# Shaping a nanobody against HapK

A tryptophan on a helix, close to a glutamate on a strand, is the landmark of this site on the bacterial REDY-like protein HapK. The binder is a nanobody, numbered sequentially rather than by an antibody scheme. Every structure and outcome here is computed, and none is measured.

Target: MPKEIILYNLKDAVTDEEYQRYCADKKGPLIKSLPSCNDFTLVRITGSQKGEIPYAYVGIVDVTSIEDWKRDASSEPFQGFLKEWIPMVKDFHILMGSEVYGR

Starting nanobody: QVQLQESGGGLVQAGGSLRLSCAASGSTSNAYLIGWYRQAPGKQRELVAAILDNGYTLYANSVKGRFTISRDNAANTVYLQMNSLKPEDTAVYYCNVETSDSRGREINYWGQGTQVTVSS

Computed backbone of the complex, before any changes:
């Protein structure tokens, strides 16, 4: 099952409380409404054995297919989401992967 | 240590086309966002188009369907194809690269800008 995985940090002016409220109100519902989204998990990293946390957030979208997801990612709702999201985040990596073990 | 050089601006009639280029000197392999902004006199600088590290593209509503951003990694150059130009598109266009240093600090690189003037 393909997954889109996003590693990122918040811009300095954006607090965790502010961002998590945005995710609950806007990002989460938007992504889960997309036809190609089977599931969406957003994780705030809370600890590291090294002490430093290189990326504060990890987003994982289970997608129906890469082609279906590309179509949804070009849609007006997703474009609207990106315009709101990009000003809040930095140092992001957008990765595509395949599940090798799951539940 | 990235320097950006825009080119391709100029005067064009409404309905015409221009292609802007932004050549980078230095590595942009760590860039997570590369984009075009514009600023008209007396206005704030606004995002026109961006390309993300995975190839996603994003456009301001006012230019969607008319402008196309693209990237040539081998030439270390990003382009903005501007079609069906309107007088409202008149502005200085700036290339922008967002990247991070090894400590996760945001670094923004800007070109000096190229003027686009659309006459009616």
């Amino acid at each position: 099952m393909p997954k889109e995985i996003i590693l990122y940090n918040l811009k300095d002016a954006v607090t965790d409380e502010e961002y998590q409220r945005y995710c609950a109100d806007k990002k989460g519902p938007l992504i889960k409404s997309l036809p190609s989204c089977n599931d969406f998990t957003l994780v705030r990293i809370t600890g590291s054995q090294k002490g430093e946390i290189p990326y504060a957030y990890v987003g994982i979208v289970d997608v129906t297919s890469i082609e279906d997801w590309k179509r949804d990612a070009s849609s007006e709702p997703f474009q609207g989401f990106l315009k709101e999201w990009i000003p809040m985040v930095k140092d992001f990596h957008i990765l595509m992967g395949s599940e090798v073990y799951g539940r | 240590q990235v320097q950006l050089q825009e080119s391709g601006g100029g005067l064009v009639q409404a309905g015409g086309s221009l292609r802007l280029s932004c050549a980078a000197s230095g590595s942009t392999s760590n860039a997570y966002l590369i984009g075009w902004y514009r600023q008209a006199p007396g206005k704030q600088r606004e995002l026109v188009a961006a390309i993300l590290d995975n190839g996603y593209t994003l456009y301001a509503n006012s230019v969607k369907g008319r402008f196309t951003i693209s990237r040539d990694n081998a030439a270390n150059t990003v382009y903005l194809q501007m079609n069906s130009l309107k007088p409202e598109d008149t502005a200085v266009y700036y290339c922008n690269v967002e990247t991070s240093d090894s400590r996760g600090r945001e670094i923004n690189y800007w070109g000096q800008g190229t003027q686009v003037t659309v006459s009616s």

Each design edits the incumbent, the best nanobody so far, and is compared with it.

## L33A/Y56T/R103G

Problem: What happens when L33A/Y56T/R103G shrinks a side chain in each CDR?

Solution: The design ranks far lower, with no reliable pose. In the incumbent, Leu33 touches target Ile86 and Phe92, while Tyr56 hydrogen-bonds to target Glu4 and Trp69 amid hydrophobic neighbors. Arg103 has no steady partner. Lost bulk is a plausible cause, but no single edit can be blamed.

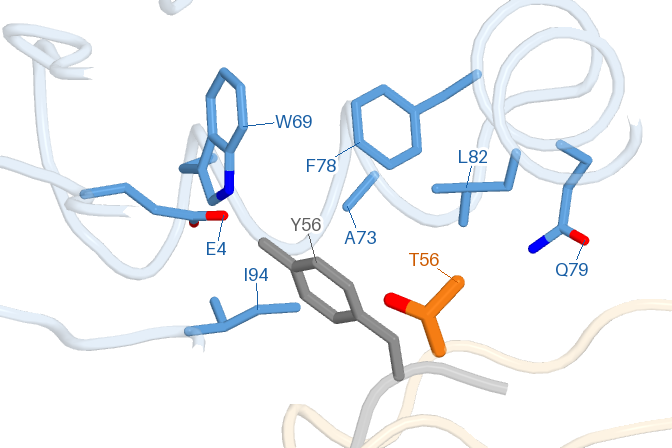
Y56T near target Glu4, Trp69 and Phe78, with the old side chain gray, the new one orange and target residues blue. Throughout, dashed lines are the polar contacts of just the one model drawn; some don't hold up in repeat predictions, and the text doesn't count them.

## L58Y

Problem: How does an aromatic ring fare in CDR2, with L58Y?

Solution: It is predicted to stabilize the complex and becomes the incumbent. Leucine lies against target Gln79, Leu82 and Lys83; tyrosine trades Gln79 for Ile86. Broader hydrophobic coverage of this helix may outweigh the hydrogen bonds that binder Tyr59 and Asn61 lose with target Lys83.

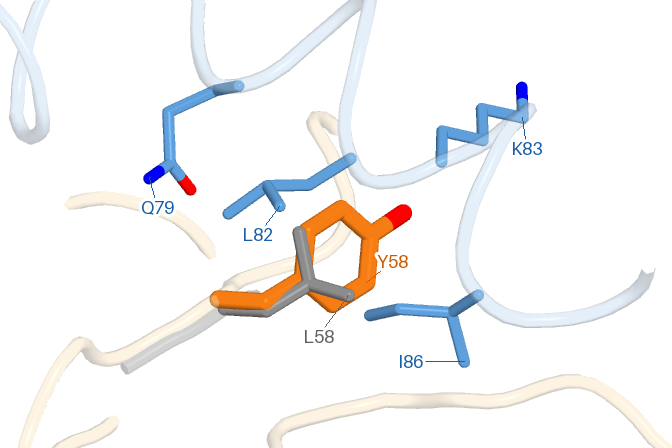
L58Y beside target Leu82, Lys83 and Ile86.

## Y58T

Problem: Can Y58T put a short polar residue in that place?

Solution: The design is far inferior by the score. Threonine hydrogen-bonds to target Gln79 but leaves Leu82, Lys83 and Ile86. Contacts gained elsewhere, including a salt bridge from binder Lys64 to target Glu76, apparently cannot replace the ring's coverage.

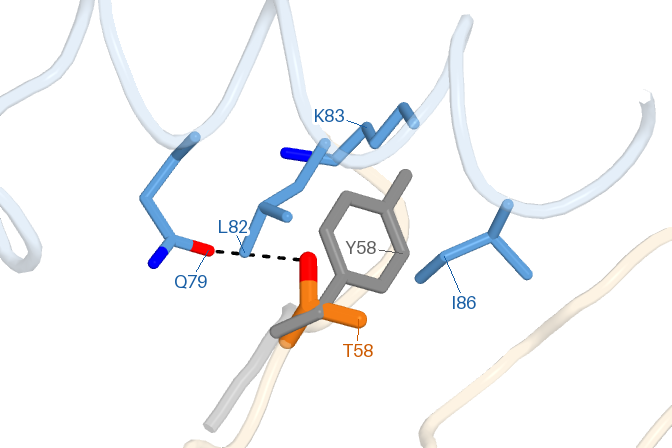
Y58T with target Gln79, Leu82 and Ile86.

## G104K

Problem: What does G104K achieve by adding a positive charge to CDR3?

Solution: The ranking hardly moves, so the incumbent stays. Glycine only grazes target Lys90 and Asp91, whereas lysine forms a salt bridge with Asp91 and hydrogen bonds to target Tyr55 and Lys90. The cost of desolvating and ordering a flexible side chain may cancel these gains.

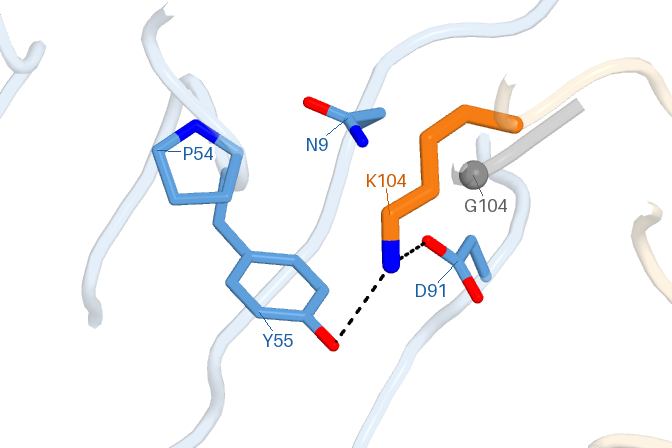
G104K near target Tyr55 and Asp91.

## Y56F

Problem: What follows when Y56F removes a hydroxyl from CDR2?

Solution: The design ranks higher and is carried forward. Hydrogen bonds to target Glu4 and Trp69 disappear, but the ring nestles among target Trp69, Lys70, Ala73 and Phe78. Binder Asn54 now bonds to Glu4, which may compensate for the missing hydroxyl.

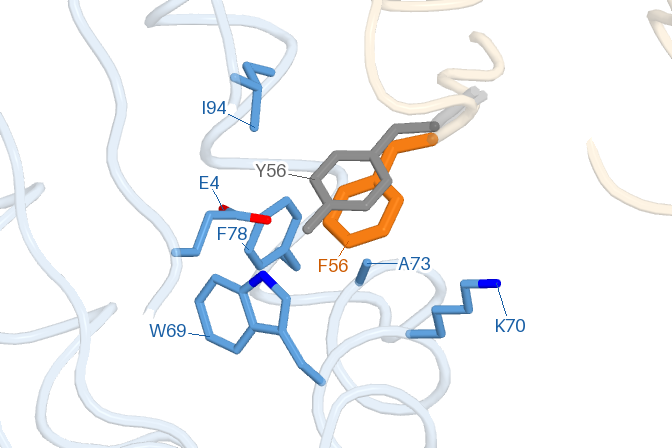
Y56F among target Glu4, Trp69, Ala73 and Phe78.

## Y32R

Problem: Can arginine stand in for a CDR1 tyrosine, as Y32R?

Solution: This design ranks far lower, and its pose is uncertain. Tyrosine rests against target Lys90, Asp91 and Phe92. Although Asp91 offers an opposite charge, this loop seems better served by a flat ring.

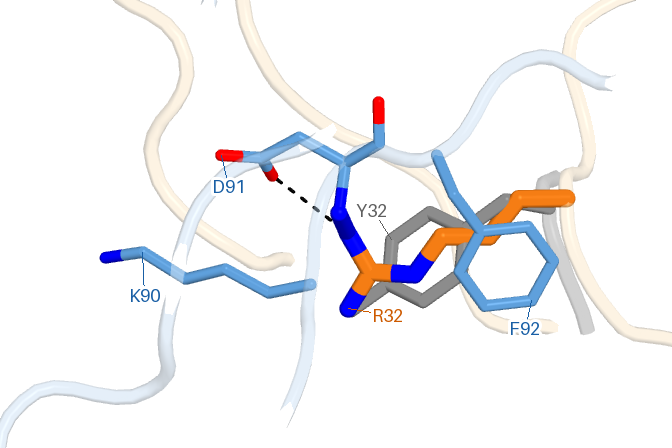
Y32R near target Lys90, Asp91 and Phe92.

## Y58W

Problem: How does a larger ring perform in CDR2, with Y58W?

Solution: It is predicted to destabilize the complex greatly. Tryptophan retains target Leu82, Lys83 and Ile86 and adds a hydrogen bond to the Gln79 backbone. However, binder Leu47 leaves target Ile86, and binder Ser100 loses packing with target Asp91. The extra bulk may shift the whole nanobody.

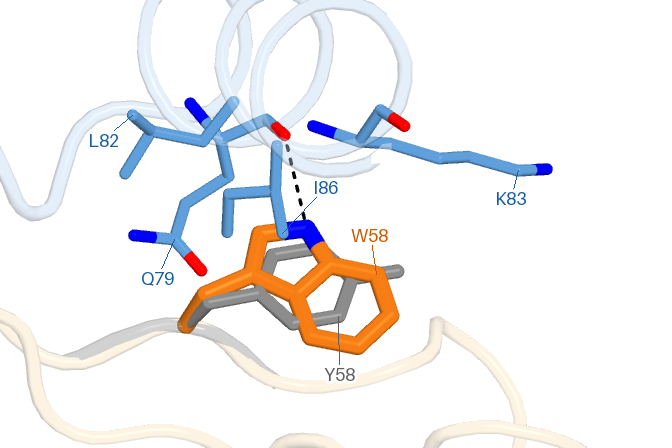
Y58W beside target Gln79, Leu82, Lys83 and Ile86.

## N54K

Problem: What does a positive charge do in CDR2, with N54K?

Solution: The edit is expected to reduce affinity sharply. Asparagine hydrogen-bonds to target Glu4 and touches Ile94; lysine keeps only Ile94 and forms no salt bridge. Neighboring contacts also rearrange. With Phe56 unable to bond to Glu4, losing this polar partner may be costly.

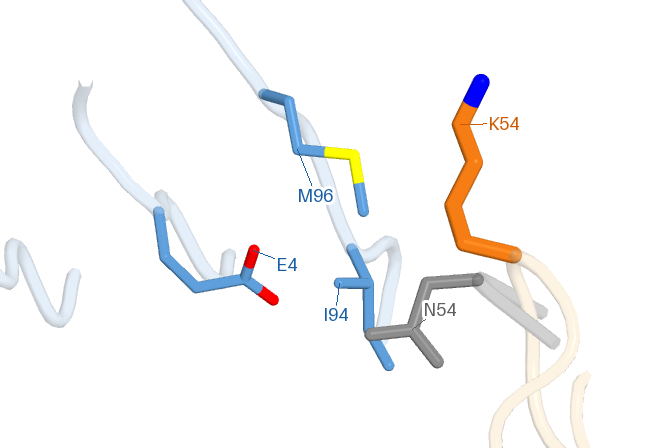
N54K near target Glu4 and Ile94.

## Y58Q

Problem: Is a flexible amide, Y58Q, a substitute for the CDR2 ring?

Solution: The design is far inferior by the score and has no dependable pose. Glutamine probably offers too little nonpolar surface to replace tyrosine against target Leu82, Lys83 and Ile86.

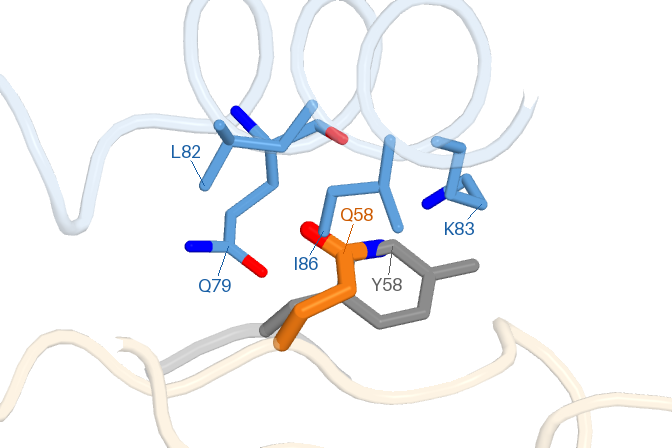
Y58Q with target Leu82, Lys83 and Ile86.

## G55V/F56Y/G104K

Problem: What comes of G55V/F56Y/G104K, spanning CDR2 and CDR3?

Solution: The combination is superior by the score, and all three edits enter the incumbent. Val55 touches target Ile94, where glycine had no steady contact. Tyr56 regains hydrogen bonds to target Glu4 and Trp69, while binder Asn54 releases Glu4 and Ile94. Lys104 pairs with target Asp91, and binder Leu52 moves onto target Trp85 and Ile86. Earlier, Lys104 alone was neutral and Phe56 outranked tyrosine, so the gain may depend on context and belongs to the set.

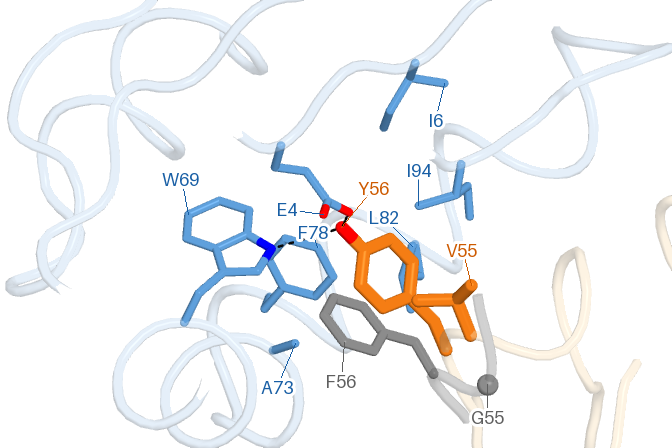
G55V and F56Y near target Glu4, Trp69, Phe78 and Ile94.

## D53A

Problem: What happens when D53A trims a carboxylate from CDR2?

Solution: The design ranks lower. Alanine still touches target Phe92 and Ile94 but loses His93 and the hydrogen bond to the Ile94 backbone. That bond probably helps hold the loop against the strand.

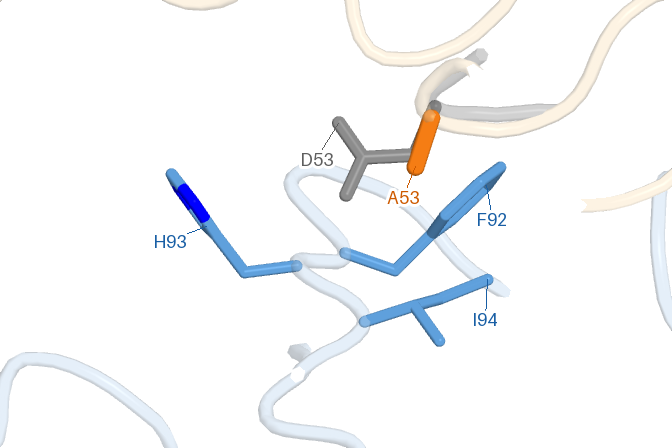
D53A beside target Phe92, His93 and Ile94.

## E106D

Problem: Does shortening a CDR3 acid through E106D matter?

Solution: Predicted affinity is essentially unchanged, and glutamate stays. Aspartate preserves the salt bridge with target Lys11 while its packing shifts from Lys11 to Lys90. Either length seems able to deliver the charge.

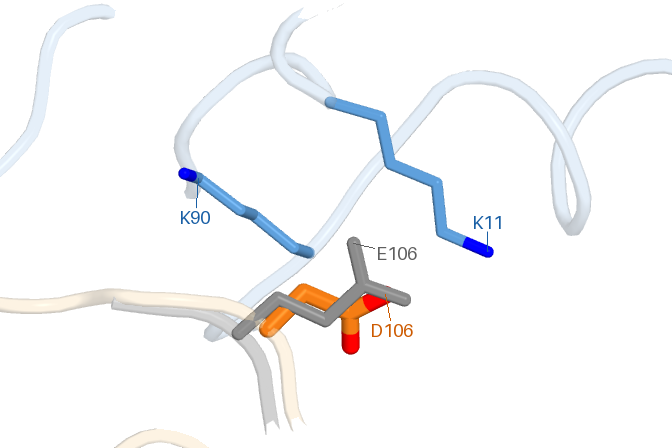
E106D near target Lys11 and Lys90.

## S100T

Problem: What does the extra methyl of S100T do in CDR3?

Solution: The design ranks about level and is not adopted. Both residues touch and hydrogen-bond to target Asp91, suggesting that the methyl fits but adds little.

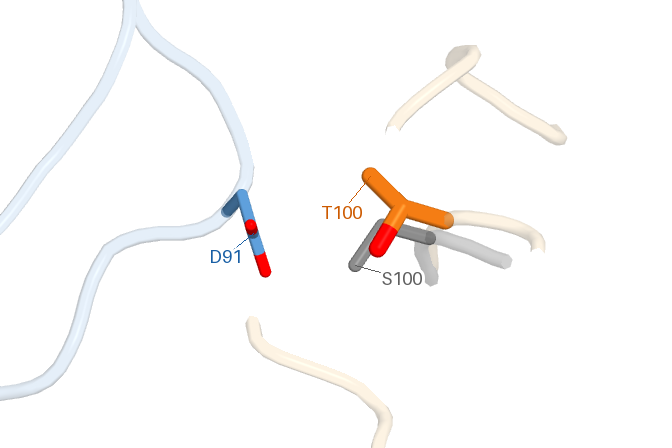
S100T beside target Asp91.

## L33I/L52N/Y58F

Problem: How does L33I/L52N/Y58F fare across CDR1 and CDR2?

Solution: It is predicted to destabilize the complex severely. Ile33 keeps leucine's partners, but Asn52 loses target Trp85 and Ile86, and Phe58 also loses Ile86. Binder Asp53 gives up its hydrogen bond to the target backbone. Thinner hydrophobic coverage may be responsible, though the edits cannot be separated.

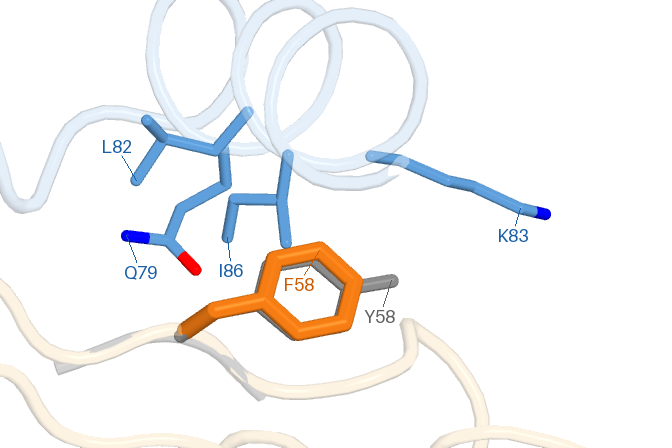
Y58F with target Gln79, Leu82, Lys83 and Ile86.

## V55A

Problem: What changes when V55A shrinks a hydrophobic CDR2 residue?

Solution: The two designs are comparable by the score, so valine remains. Alanine still reaches target Ile94, and valine's branches appear dispensable.

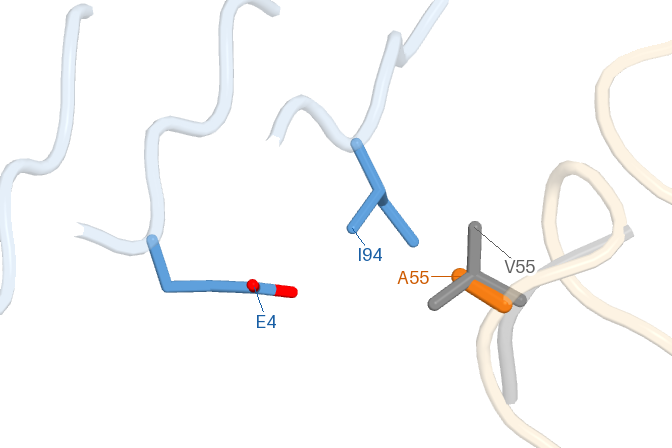
V55A near target Glu4 and Ile94.

## Y32R/Y56D/S100N

Problem: What results from Y32R/Y56D/S100N, with one edit per CDR?

Solution: The set is expected to reduce affinity markedly. Arg32 hydrogen-bonds to target His93 but leaves Lys90. Asp56 abandons the ring's contacts and brings negative charge near target Glu4, while Asn100 loses the hydrogen bond to target Asp91. Repulsion is plausible, but Y32R already fared very poorly alone, so the blame is uncertain.

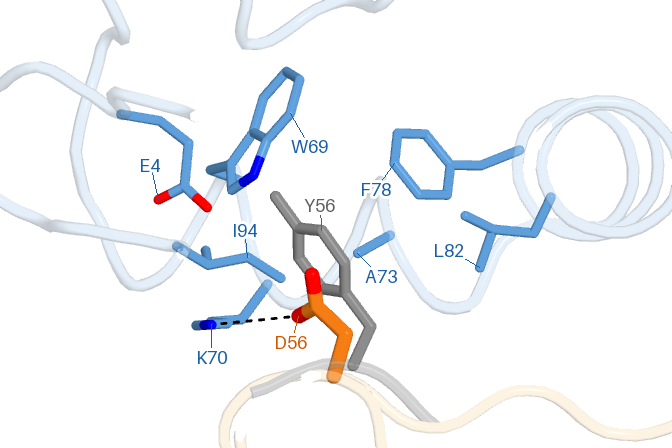
Y56D near target Glu4, Trp69 and Phe78.

## Y58K

Problem: Can the long chain of lysine replace the CDR2 ring in Y58K?

Solution: The design falls far lower in rank. Lysine touches the same target residues, Gln79, Leu82, Lys83 and Ile86, so its partners do not explain the drop. Some contacts elsewhere vanish, and a flexible, charged chain may fit this surface less well.

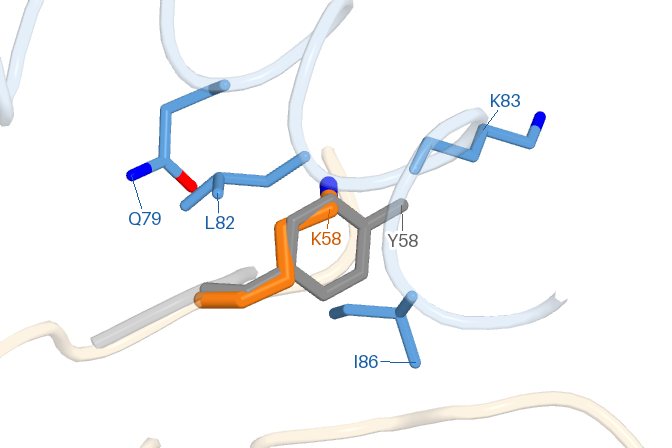
Y58K beside target Gln79, Leu82, Lys83 and Ile86.

## D53L

Problem: How does a nonpolar residue of similar size do in CDR2, with D53L?

Solution: It is inferior by the score. Leucine touches target Phe92 and His93 but loses Ile94, including the backbone hydrogen bond, and other CDR2 contacts slip. Alanine also lacks that bond, suggesting that polarity matters more than bulk here.

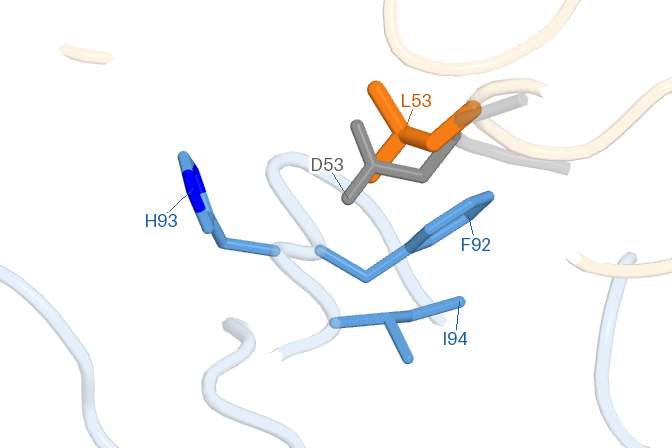
D53L with target Phe92, His93 and Ile94.

## What HapK wants from a binder

The best design carries G55V/L58Y/G104K, with Tyr56 restored. It ranks far higher than the start, and its interface is predicted with confidence.

Final nanobody: QVQLQESGGGLVQAGGSLRLSCAASGSTSNAYLIGWYRQAPGKQRELVAAILDNVYTYYANSVKGRFTISRDNAANTVYLQMNSLKPEDTAVYYCNVETSDSRKREINYWGQGTQVTVSS

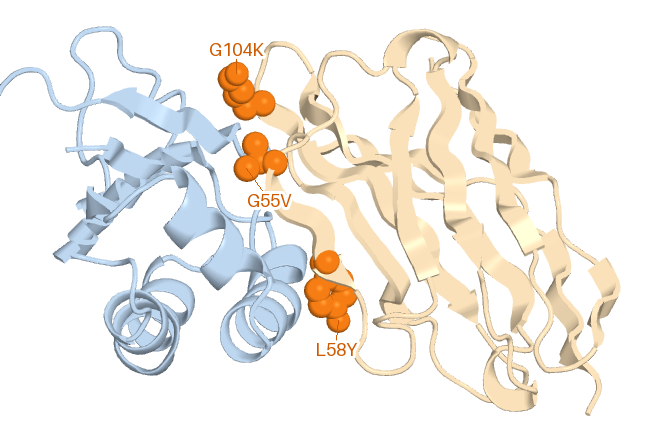
The final complex, with the target pale blue, the binder pale orange and side chains that differ from the start as orange spheres.

The predictions favor an interface carried by aromatic and hydrophobic side chains. Binder Tyr58 covers the target helix at Leu82, Lys83 and Ile86, outranking leucine, threonine, glutamine, lysine and tryptophan. Position 56 suits a ring near target Trp69 and Phe78, with either its hydroxyl or binder Asn54 bonding to target Glu4. Binder Tyr32 lies along the loop at target Lys90 to Phe92. Binder Leu33 and Leu52 meet target Ile86 and Phe92, though neither was edited alone.

Among polar contacts, the predictions favor binder Asp53 bonding to the target Ile94 backbone. There is more latitude at binder position 55 (valine or alanine), 100 (serine or threonine) and 106 (either acid, facing target Lys11).

They disfavor arginine at binder position 32, nonpolar residues at 53, lysine at 54 alongside Phe56, and combinations that remove the ring at 56. An added salt bridge or hydrogen bond does not by itself ensure a higher rank.